The target is a bacterial cold-shock protein: MHIGQVIWFNDSKGYGLIETDTGQTVFVHYSSIQSDGFRSLRQGQKVEFDLYEDEAKGYLARNVISC

The starting antibody Fv, with heavy (H:) and light (L:) chains each numbered sequentially and target residues left unprefixed: VH: QVQLQESGAEVMKPGASVKISCKATGYSAEYSLSEWMKQRPGGGLEYIGEIMFEDGRTYYNEKFKGKATFTADTSSNTAYMQLSSLTSEDSAVYYCARKYAIMQYWGQGTTLTVSS VL: DIELTQSPATLSVTPGDSVSLSCRASQSILNILHWYQQKSHEPPRLLIKYASTLDSGIPSRFSGSGSGTDFTLSINSVETEDFGMYFCGQPYTSPSTFGGGTKLEIK

Modelled complex:
Amino acid sequence: MHIGQVIWFNDSKGYGLIETDTGQTVFVHYSSIQSDGFRSLRQGQKVEFDLYEDEAKGYLARNVISC
Amino acid sequence: QVQLQESGAEVMKPGASVKISCKATGYSAEYSLSEWMKQRPGGGLEYIGEIMFEDGRTYYNEKFKGKATFTADTSSNTAYMQLSSLTSEDSAVYYCARKYAIMQYWGQGTTLTVSS
Amino acid sequence: DIELTQSPATLSVTPGDSVSLSCRASQSILNILHWYQQKSHEPPRLLIKYASTLDSGIPSRFSGSGSGTDFTLSINSVETEDFGMYFCGQPYTSPSTFGGGTKLEIK
Repeated sequence: MHIGQVIWFNDSKGYGLIETDTGQTVFVHYSSIQSDGFRSLRQGQKVEFDLYEDEAKGYLARNVISC
Repeated sequence: QVQLQESGAEVMKPGASVKISCKATGYSAEYSLSEWMKQRPGGGLEYIGEIMFEDGRTYYNEKFKGKATFTADTSSNTAYMQLSSLTSEDSAVYYCARKYAIMQYWGQGTTLTVSS
Repeated sequence: DIELTQSPATLSVTPGDSVSLSCRASQSILNILHWYQQKSHEPPRLLIKYASTLDSGIPSRFSGSGSGTDFTLSINSVETEDFGMYFCGQPYTSPSTFGGGTKLEIK
């Protein structure tokens, strides 16, 4: 489980970027957001998530939860 | 090694439809985003839109709504773009790309020529 | 749509010169700007992501700077392989857009 802050999130495309507290940039798609309502994030929002590293895709977030 | 292989060049008549494919190797299809661009001769790049594998969610640039239709086949790791009602304005090179808006990986391009 | 304006349209230089290419956004896009190189008959190639981060394998003579609306791609000591087209692109707002390009050509 990792902690990060949302750099930006594009509601029209349903994806954005998170920066971890260790400086990594992590991609988040709306389908990875755990929410009872609209799956979106706000710039500056703190989140917890599972970090996945893929050689081709880079860092990806899963199970993203608002803190 | 990531490779995106597009289908071959096409010569089409006005009013026809064409379907361009883009198969990835070395980049898995799971929750993958495939993006599509148009480039006319001597011109810049235009973003057409994108499709997310697995859930099939699409986004189309308004300029291309009704012109382009995206589909994807997760099992073959292949994305498709169909262009309908072709005119000479559709003559261009079409690219697919992967990696979540960064567009780090590009297909080789598909040249479409629409002529009578 | 966010307009990206690149200048100059053409930049004629001798190998060994240092150059800067400009990309200006019509509104703030934070640092969500990428730079691409395109040689004749080839697809674009990612050079710089997020305004300033070099992609893997890109020579250190390339650098990027800027945020908000004004962005710069710099090439320190241009080599013959660097001639071609350079595009900026933004995926910050929908639709994604690209600049019109700067042609870097031999003087």

Every structure and binding effect here, however plausible, is computed rather than measured.

## Step 1

Q: With leucine in place of H:Met52, aspartate in place of H:Lys99 and phenylalanine in place of H:Ala101, is predicted binding stronger or weaker?

A: Weaker. The phenylalanine in CDR-H3 reaches Trp8 and Tyr15, but position 52 leaves His29, Asp99 only grazes Lys57, and hydrogen bonds to Lys57 and Asn10 disappear. The starting design remains the template for further replacements.

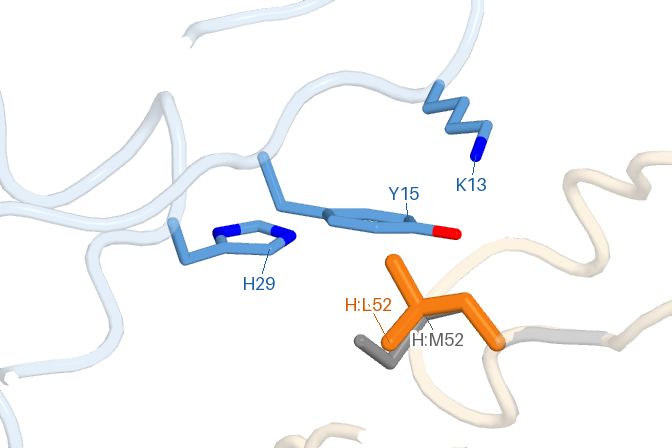
Leucine in place of H:Met52 near Lys13, Tyr15 and His29, with old side chains gray, new ones orange and target residues blue. Here and below, any dashes link polar atoms that lie close in one sampled model; the discussion ignores those that don't recur across predictions.

## Step 2

Q: Would threonine in place of H:Ser28, methionine in place of H:Tyr31 and aspartate in place of L:Ser96 be a predicted gain or loss?

A: A gain, and this becomes the template. In CDR-H1, Thr28 keeps the hydrogen bonds to Lys57, while position 31 moves from Arg62 to His29. The previously idle L:96 forms a salt bridge with Lys13, plausibly a useful charge match.

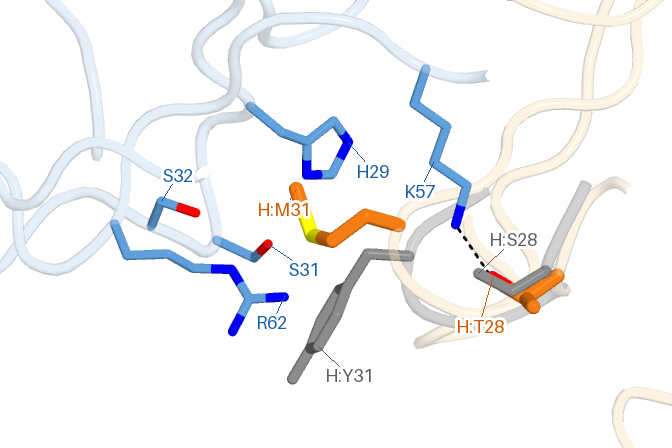
H:Met31 and H:Thr28 with His29, Lys57 and Arg62.

## Step 3

Q: True or false: with glycine in place of H:Tyr27, lysine in place of H:Met31 and tyrosine in place of H:Leu33, predicted binding falls below the template's.

A: True. Tyr33 adds a hydrogen bond to Tyr15, but glycine cannot replace the ring that lay against Ala56 and Lys57. The pose shifts, and CDR-H1 loses its hydrogen bonds to Lys57.

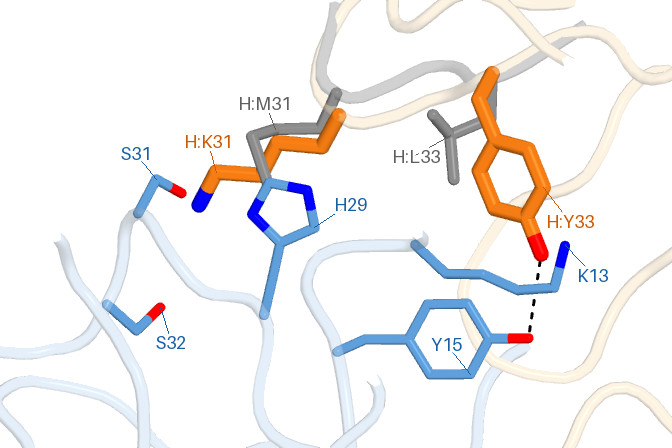
H:Lys31 and H:Tyr33 with Lys13, Tyr15 and His29.

## Step 4

Q: What do glutamate in place of H:Met52, alanine in place of H:Tyr100 and isoleucine in place of L:Asn31 do to predicted affinity?

A: They leave it about unchanged, so the template stays. Ala100 gives up Phe27 and Leu60. Glu52's hydrogen bond to His29 and Ile31's new contact with Ile7 may compensate.

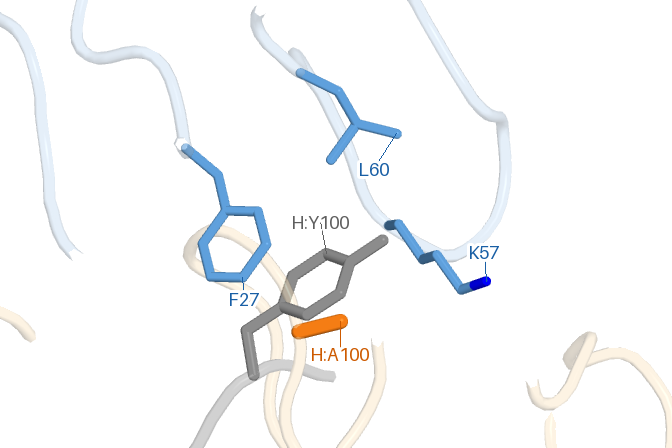
Alanine in place of H:Tyr100 beside Phe27, Lys57 and Leu60.

## Step 5

Q: Take glutamine in place of H:Tyr27, arginine in place of H:Glu30, serine in place of H:Arg57 and histidine in place of L:Tyr92: stronger or weaker in the model?

A: Weaker. His92 holds Trp8 and adds backbone hydrogen bonds, but CDR-H1 lets go of Lys57 and Ser57 scarcely reaches Tyr30. Reversing the charge at position 30 removes a salt bridge with Arg62.

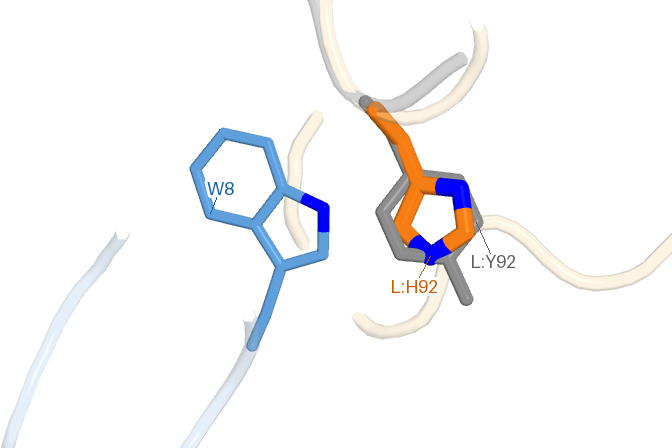
Histidine in place of L:Tyr92 next to Trp8.

## Step 6

Q: Is a gain or a loss expected from alanine in place of H:Tyr100, with leucine, isoleucine and methionine in place of L:Tyr92, L:Thr93 and L:Ser94?

A: A large loss. Ala100 again surrenders Phe27 and Leu60. Since step 4 tolerated that, suspicion falls on CDR-L3, where Leu92 still meets Trp8 but Met94 cannot keep serine's hydrogen bond to Asn10.

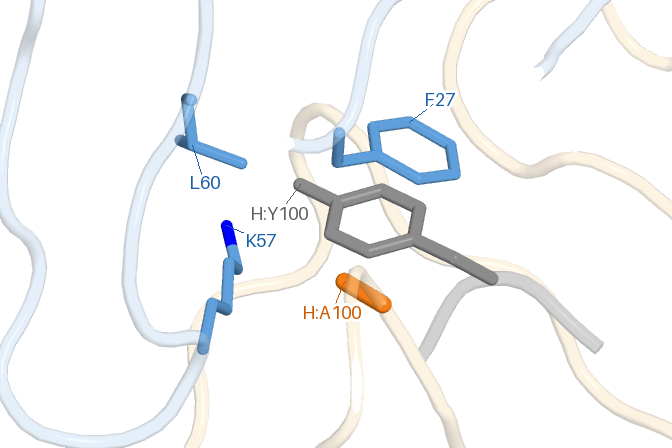
H:Ala100 with Phe27, Lys57 and Leu60.

## Step 7

Q: True or false: serine in place of H:Thr28, threonine in place of H:Ser32, leucine in place of H:Ile102 and glutamate in place of L:Thr93 weaken predicted binding.

A: False; it improves, giving a new template. Ile102 had no lasting contact, whereas leucine nestles against Phe27 and Lys57, its backbone bonding to Lys57's. The pose shifts: H:Tyr27 loses its contacts, but H:Glu30 pairs with Lys57 and H:Glu35 with Lys13. Thr32 and Glu93 only brush the target.

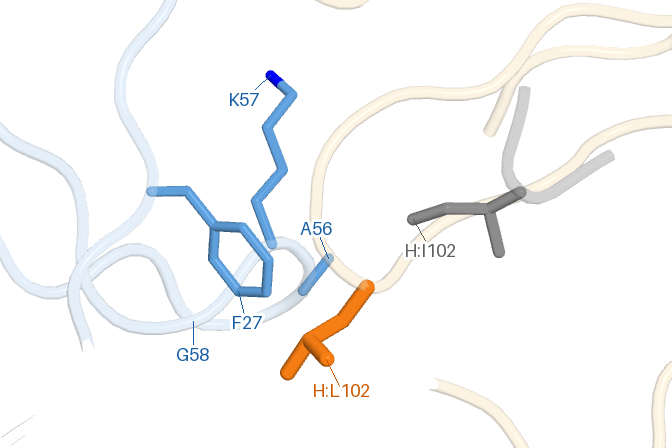
Leucine in place of H:Ile102 near Phe27 and Lys57.

## Step 8

Q: How does computed affinity respond to glutamate in place of H:Met52, valine in place of H:Lys99 and asparagine in place of H:Met103?

A: It holds about level, and the template stays. Glu52 bonds to His29, Val99 meets Tyr15, and Asn103 trades packing for a hydrogen bond to Ala56's backbone. Losing H:Glu30's salt bridge with Lys57 may offset these additions.

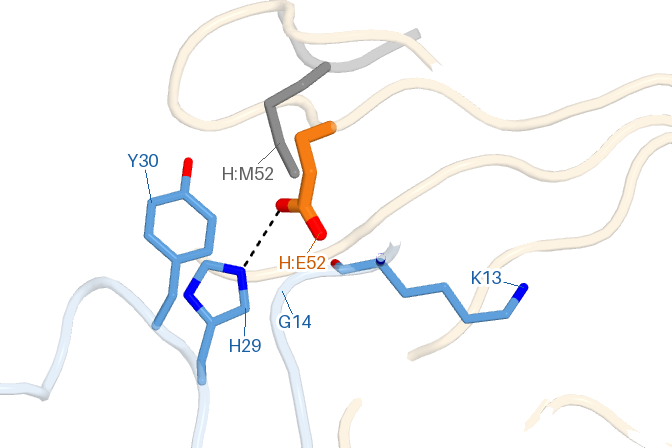
Glutamate in place of H:Met52 beside His29 and Tyr30.

## Step 9

Q: With leucine in place of H:Tyr100, valine in place of L:Tyr92 and histidine in place of L:Ser94, is modelled binding stronger or weaker?

A: Much weaker. Tyr100 spanned a patch including Tyr15, Phe27, His29, Lys57 and Leu60; leucine retains only Phe27 and Lys57. Val92 loses Trp8, His94 drops the hydrogen bond to Ser12, and the pose shifts.

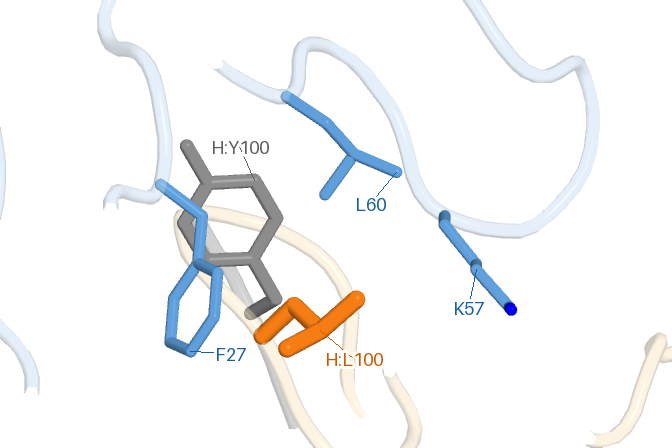
Leucine in place of H:Tyr100 with Phe27, Lys57 and Leu60.

## Step 10

Q: Would aspartates in place of H:Glu30 and H:Glu54, with arginines in place of H:Tyr100 and L:Tyr92, be a predicted gain or loss?

A: A large loss. The shorter acids seem unable to reach: Asp30 loses the salt bridges with Lys57 and Arg62, and Asp54 the hydrogen bond to Tyr30. Arg92 keeps Trp8, but Arg100 abandons the largely aromatic patch.

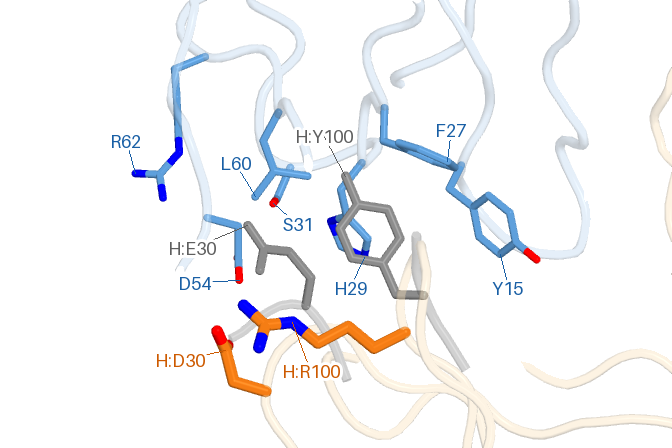
H:Arg100 and H:Asp30 with Phe27, His29 and Arg62.

## Step 11

Q: True or false: predicted binding drops with tyrosine in place of H:Arg57, leucine in place of H:Lys99, isoleucine in place of H:Tyr100 and aspartate in place of L:Ser94.

A: True. Position 57 loses Phe38, and Ile100 touches only Lys57. Leu99's packing against Tyr15 and Asp94's salt bridge with Lys13 apparently cannot make up the difference.

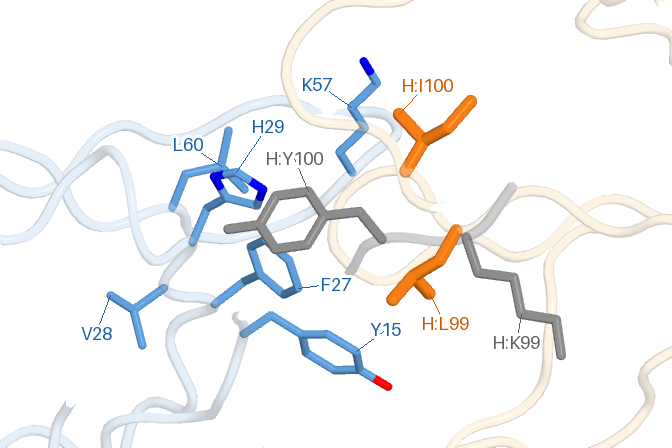
H:Ile100 and H:Leu99 with Tyr15, Phe27 and Lys57.

## Step 12

Q: What do aspartate in place of H:Glu50, glutamine in place of H:Arg57 and alanine in place of L:Tyr92 do to expected affinity?

A: They lower it. In CDR-H2, Asp50 keeps the charge but loses the bonds to Ser12 and Lys13, suggesting that length matters. Gln57 leaves Phe38, and Ala92 keeps a backbone bond to Trp8 without covering its ring.

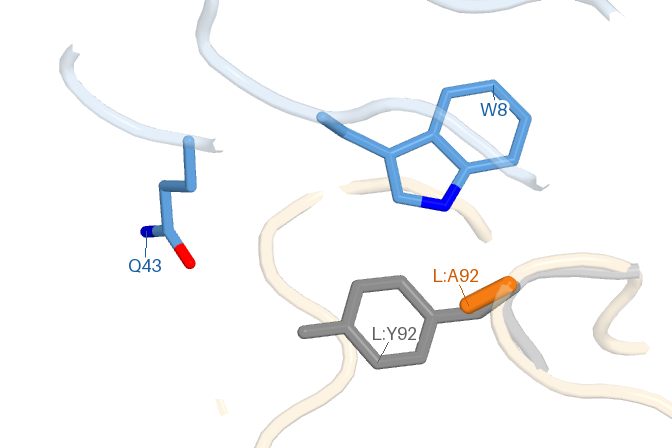
Alanine in place of L:Tyr92 near Trp8 and Gln43.

## Step 13

Q: Stronger or weaker, by prediction: proline in place of H:Glu50, asparagine in place of H:Tyr59 and lysine in place of L:Glu93?

A: Weaker. Asn59 adds a hydrogen bond to Ser12, but proline can neither bond to that serine nor balance Lys13's charge. Position 93 stays marginal, skimming Asn10 with either charge.

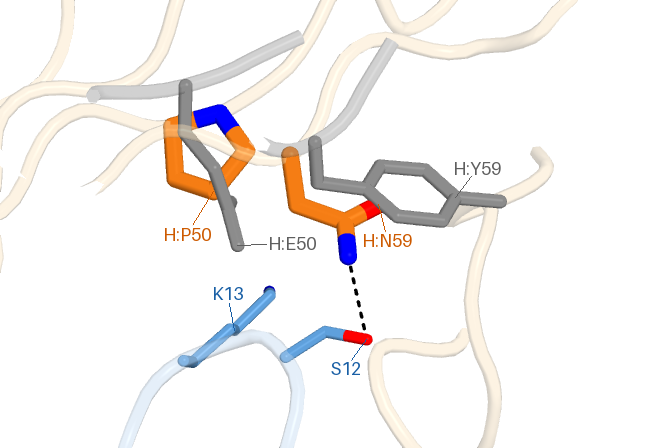
H:Pro50 and H:Asn59 beside Ser12 and Lys13.

## Step 14

Q: Is a gain or a loss predicted for histidine in place of H:Ser28, tyrosine in place of H:Glu50, proline in place of L:Leu30 and glycine in place of L:Ser94?

A: A large loss. Tyr50 reaches Ser12 and Lys13 but offers no salt bridge. His28 and Gly94 forfeit the serines' hydrogen bonds to Lys57 and Ser12, while Pro30 remains peripheral.

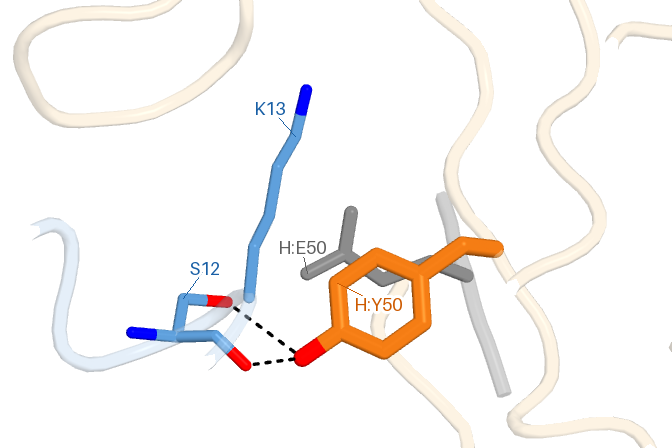
Tyrosine in place of H:Glu50 with Ser12 and Lys13.

## Step 15

Q: True or false: with aspartate in place of H:Met52, alanine in place of H:Tyr100 and glycine in place of H:Ala101, predicted binding falls short of the template's.

A: False; it improves, and this becomes the template. Asp52 swaps packing on Tyr30 for a hydrogen bond to His29. Tyr100's broad contacts vanish, yet H:Tyr27 regains Ala56, and H:Ser28 and H:Glu30 make backbone hydrogen bonds with Lys57. A slimmer CDR-H3 may let CDR-H1 settle, though no replacement is tested alone.

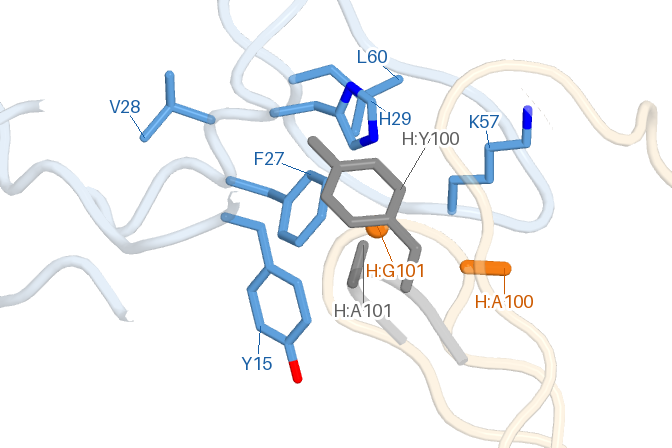
H:Ala100 and H:Gly101 with Phe27, His29, Lys57 and Leu60.

## Step 16

Q: What happens to computed affinity with leucine in place of H:Asp55 and serines in place of H:Arg57 and H:Tyr59?

A: Very little, so the template stays. Leu55 packs against Tyr30 instead of bonding to it, Ser57 drops the backbone contacts at Asp11 and Ser12, and Ser59 hardly reaches Ser12. L:Ser94 picks up Ser12, but the contacts do not fully explain the tie.

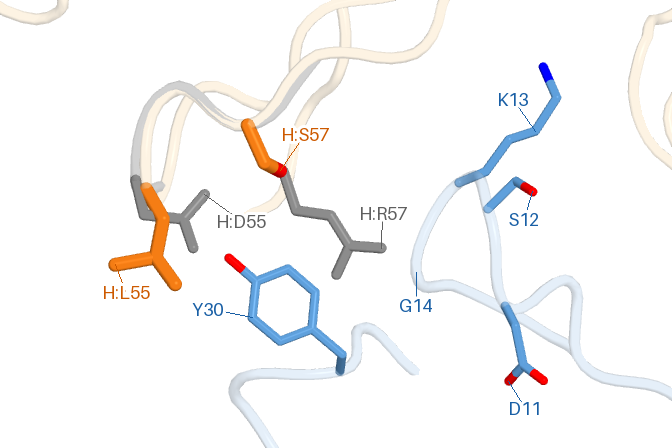
H:Ser57 and H:Leu55 near Asp11, Ser12 and Tyr30.

## Step 17

Q: With tyrosine in place of H:Lys99, asparagine in place of H:Gly101 and valine in place of H:Leu102, is predicted binding stronger or weaker?

A: Much weaker. Tyr99 and Asn101 add hydrogen bonds to Tyr15 and Lys57. However, the shorter Val102 loses leucine's packing against Thr25, Phe27 and Tyr59 and its backbone bond to Lys57, which is probably the costlier change.

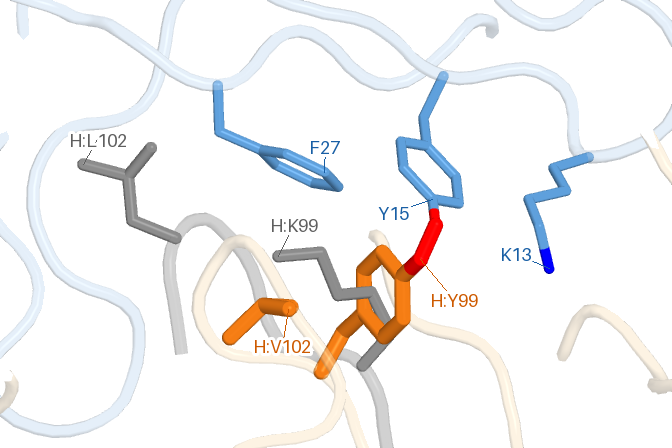
H:Val102 and H:Tyr99 with Lys13, Tyr15 and Phe27.

## What the target wants

The best design comes from step 15, carries forward steps 2 and 7, and is predicted to bind far better than the start: VH: QVQLQESGAEVMKPGASVKISCKATGYSAEMTLSEWMKQRPGGGLEYIGEIDFEDGRTYYNEKFKGKATFTADTSSNTAYMQLSSLTSEDSAVYYCARKAGLMQYWGQGTTLTVSS VL: DIELTQSPATLSVTPGDSVSLSCRASQSILNILHWYQQKSHEPPRLLIKYASTLDSGIPSRFSGSGSGTDFTLSINSVETEDFGMYFCGQPYESPDTFGGGTKLEIK

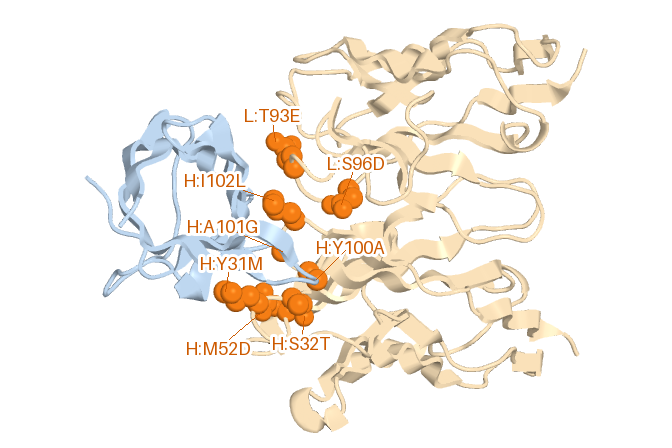
The final complex, with the target pale blue, the binder pale orange and side chains that differ from the start as orange spheres.

Although replacements always come in groups, the predictions favor acids around the target's basic residues: H:Glu35, H:Glu50 and L:Asp96 at Lys13, and H:Glu30 at Arg62. They also favor a hydrogen-bonding acid at H:52 for His29, and a small hydroxyl side chain at H:28 for Lys57.

The exposed aromatics appear to want leucine at H:102 against Phe27 and tyrosine at L:92 against Trp8; every variant replacing that tyrosine fares worse. H:100 can be small, at least alongside H:Gly101 and H:Asp52, and the CDR-H2 positions 55, 57 and 59 look tolerant.

The predictions argue against shortening or neutralizing H:Glu50, shortening or reversing the charge of H:Glu30, and trimming H:Leu102 or H:Tyr27.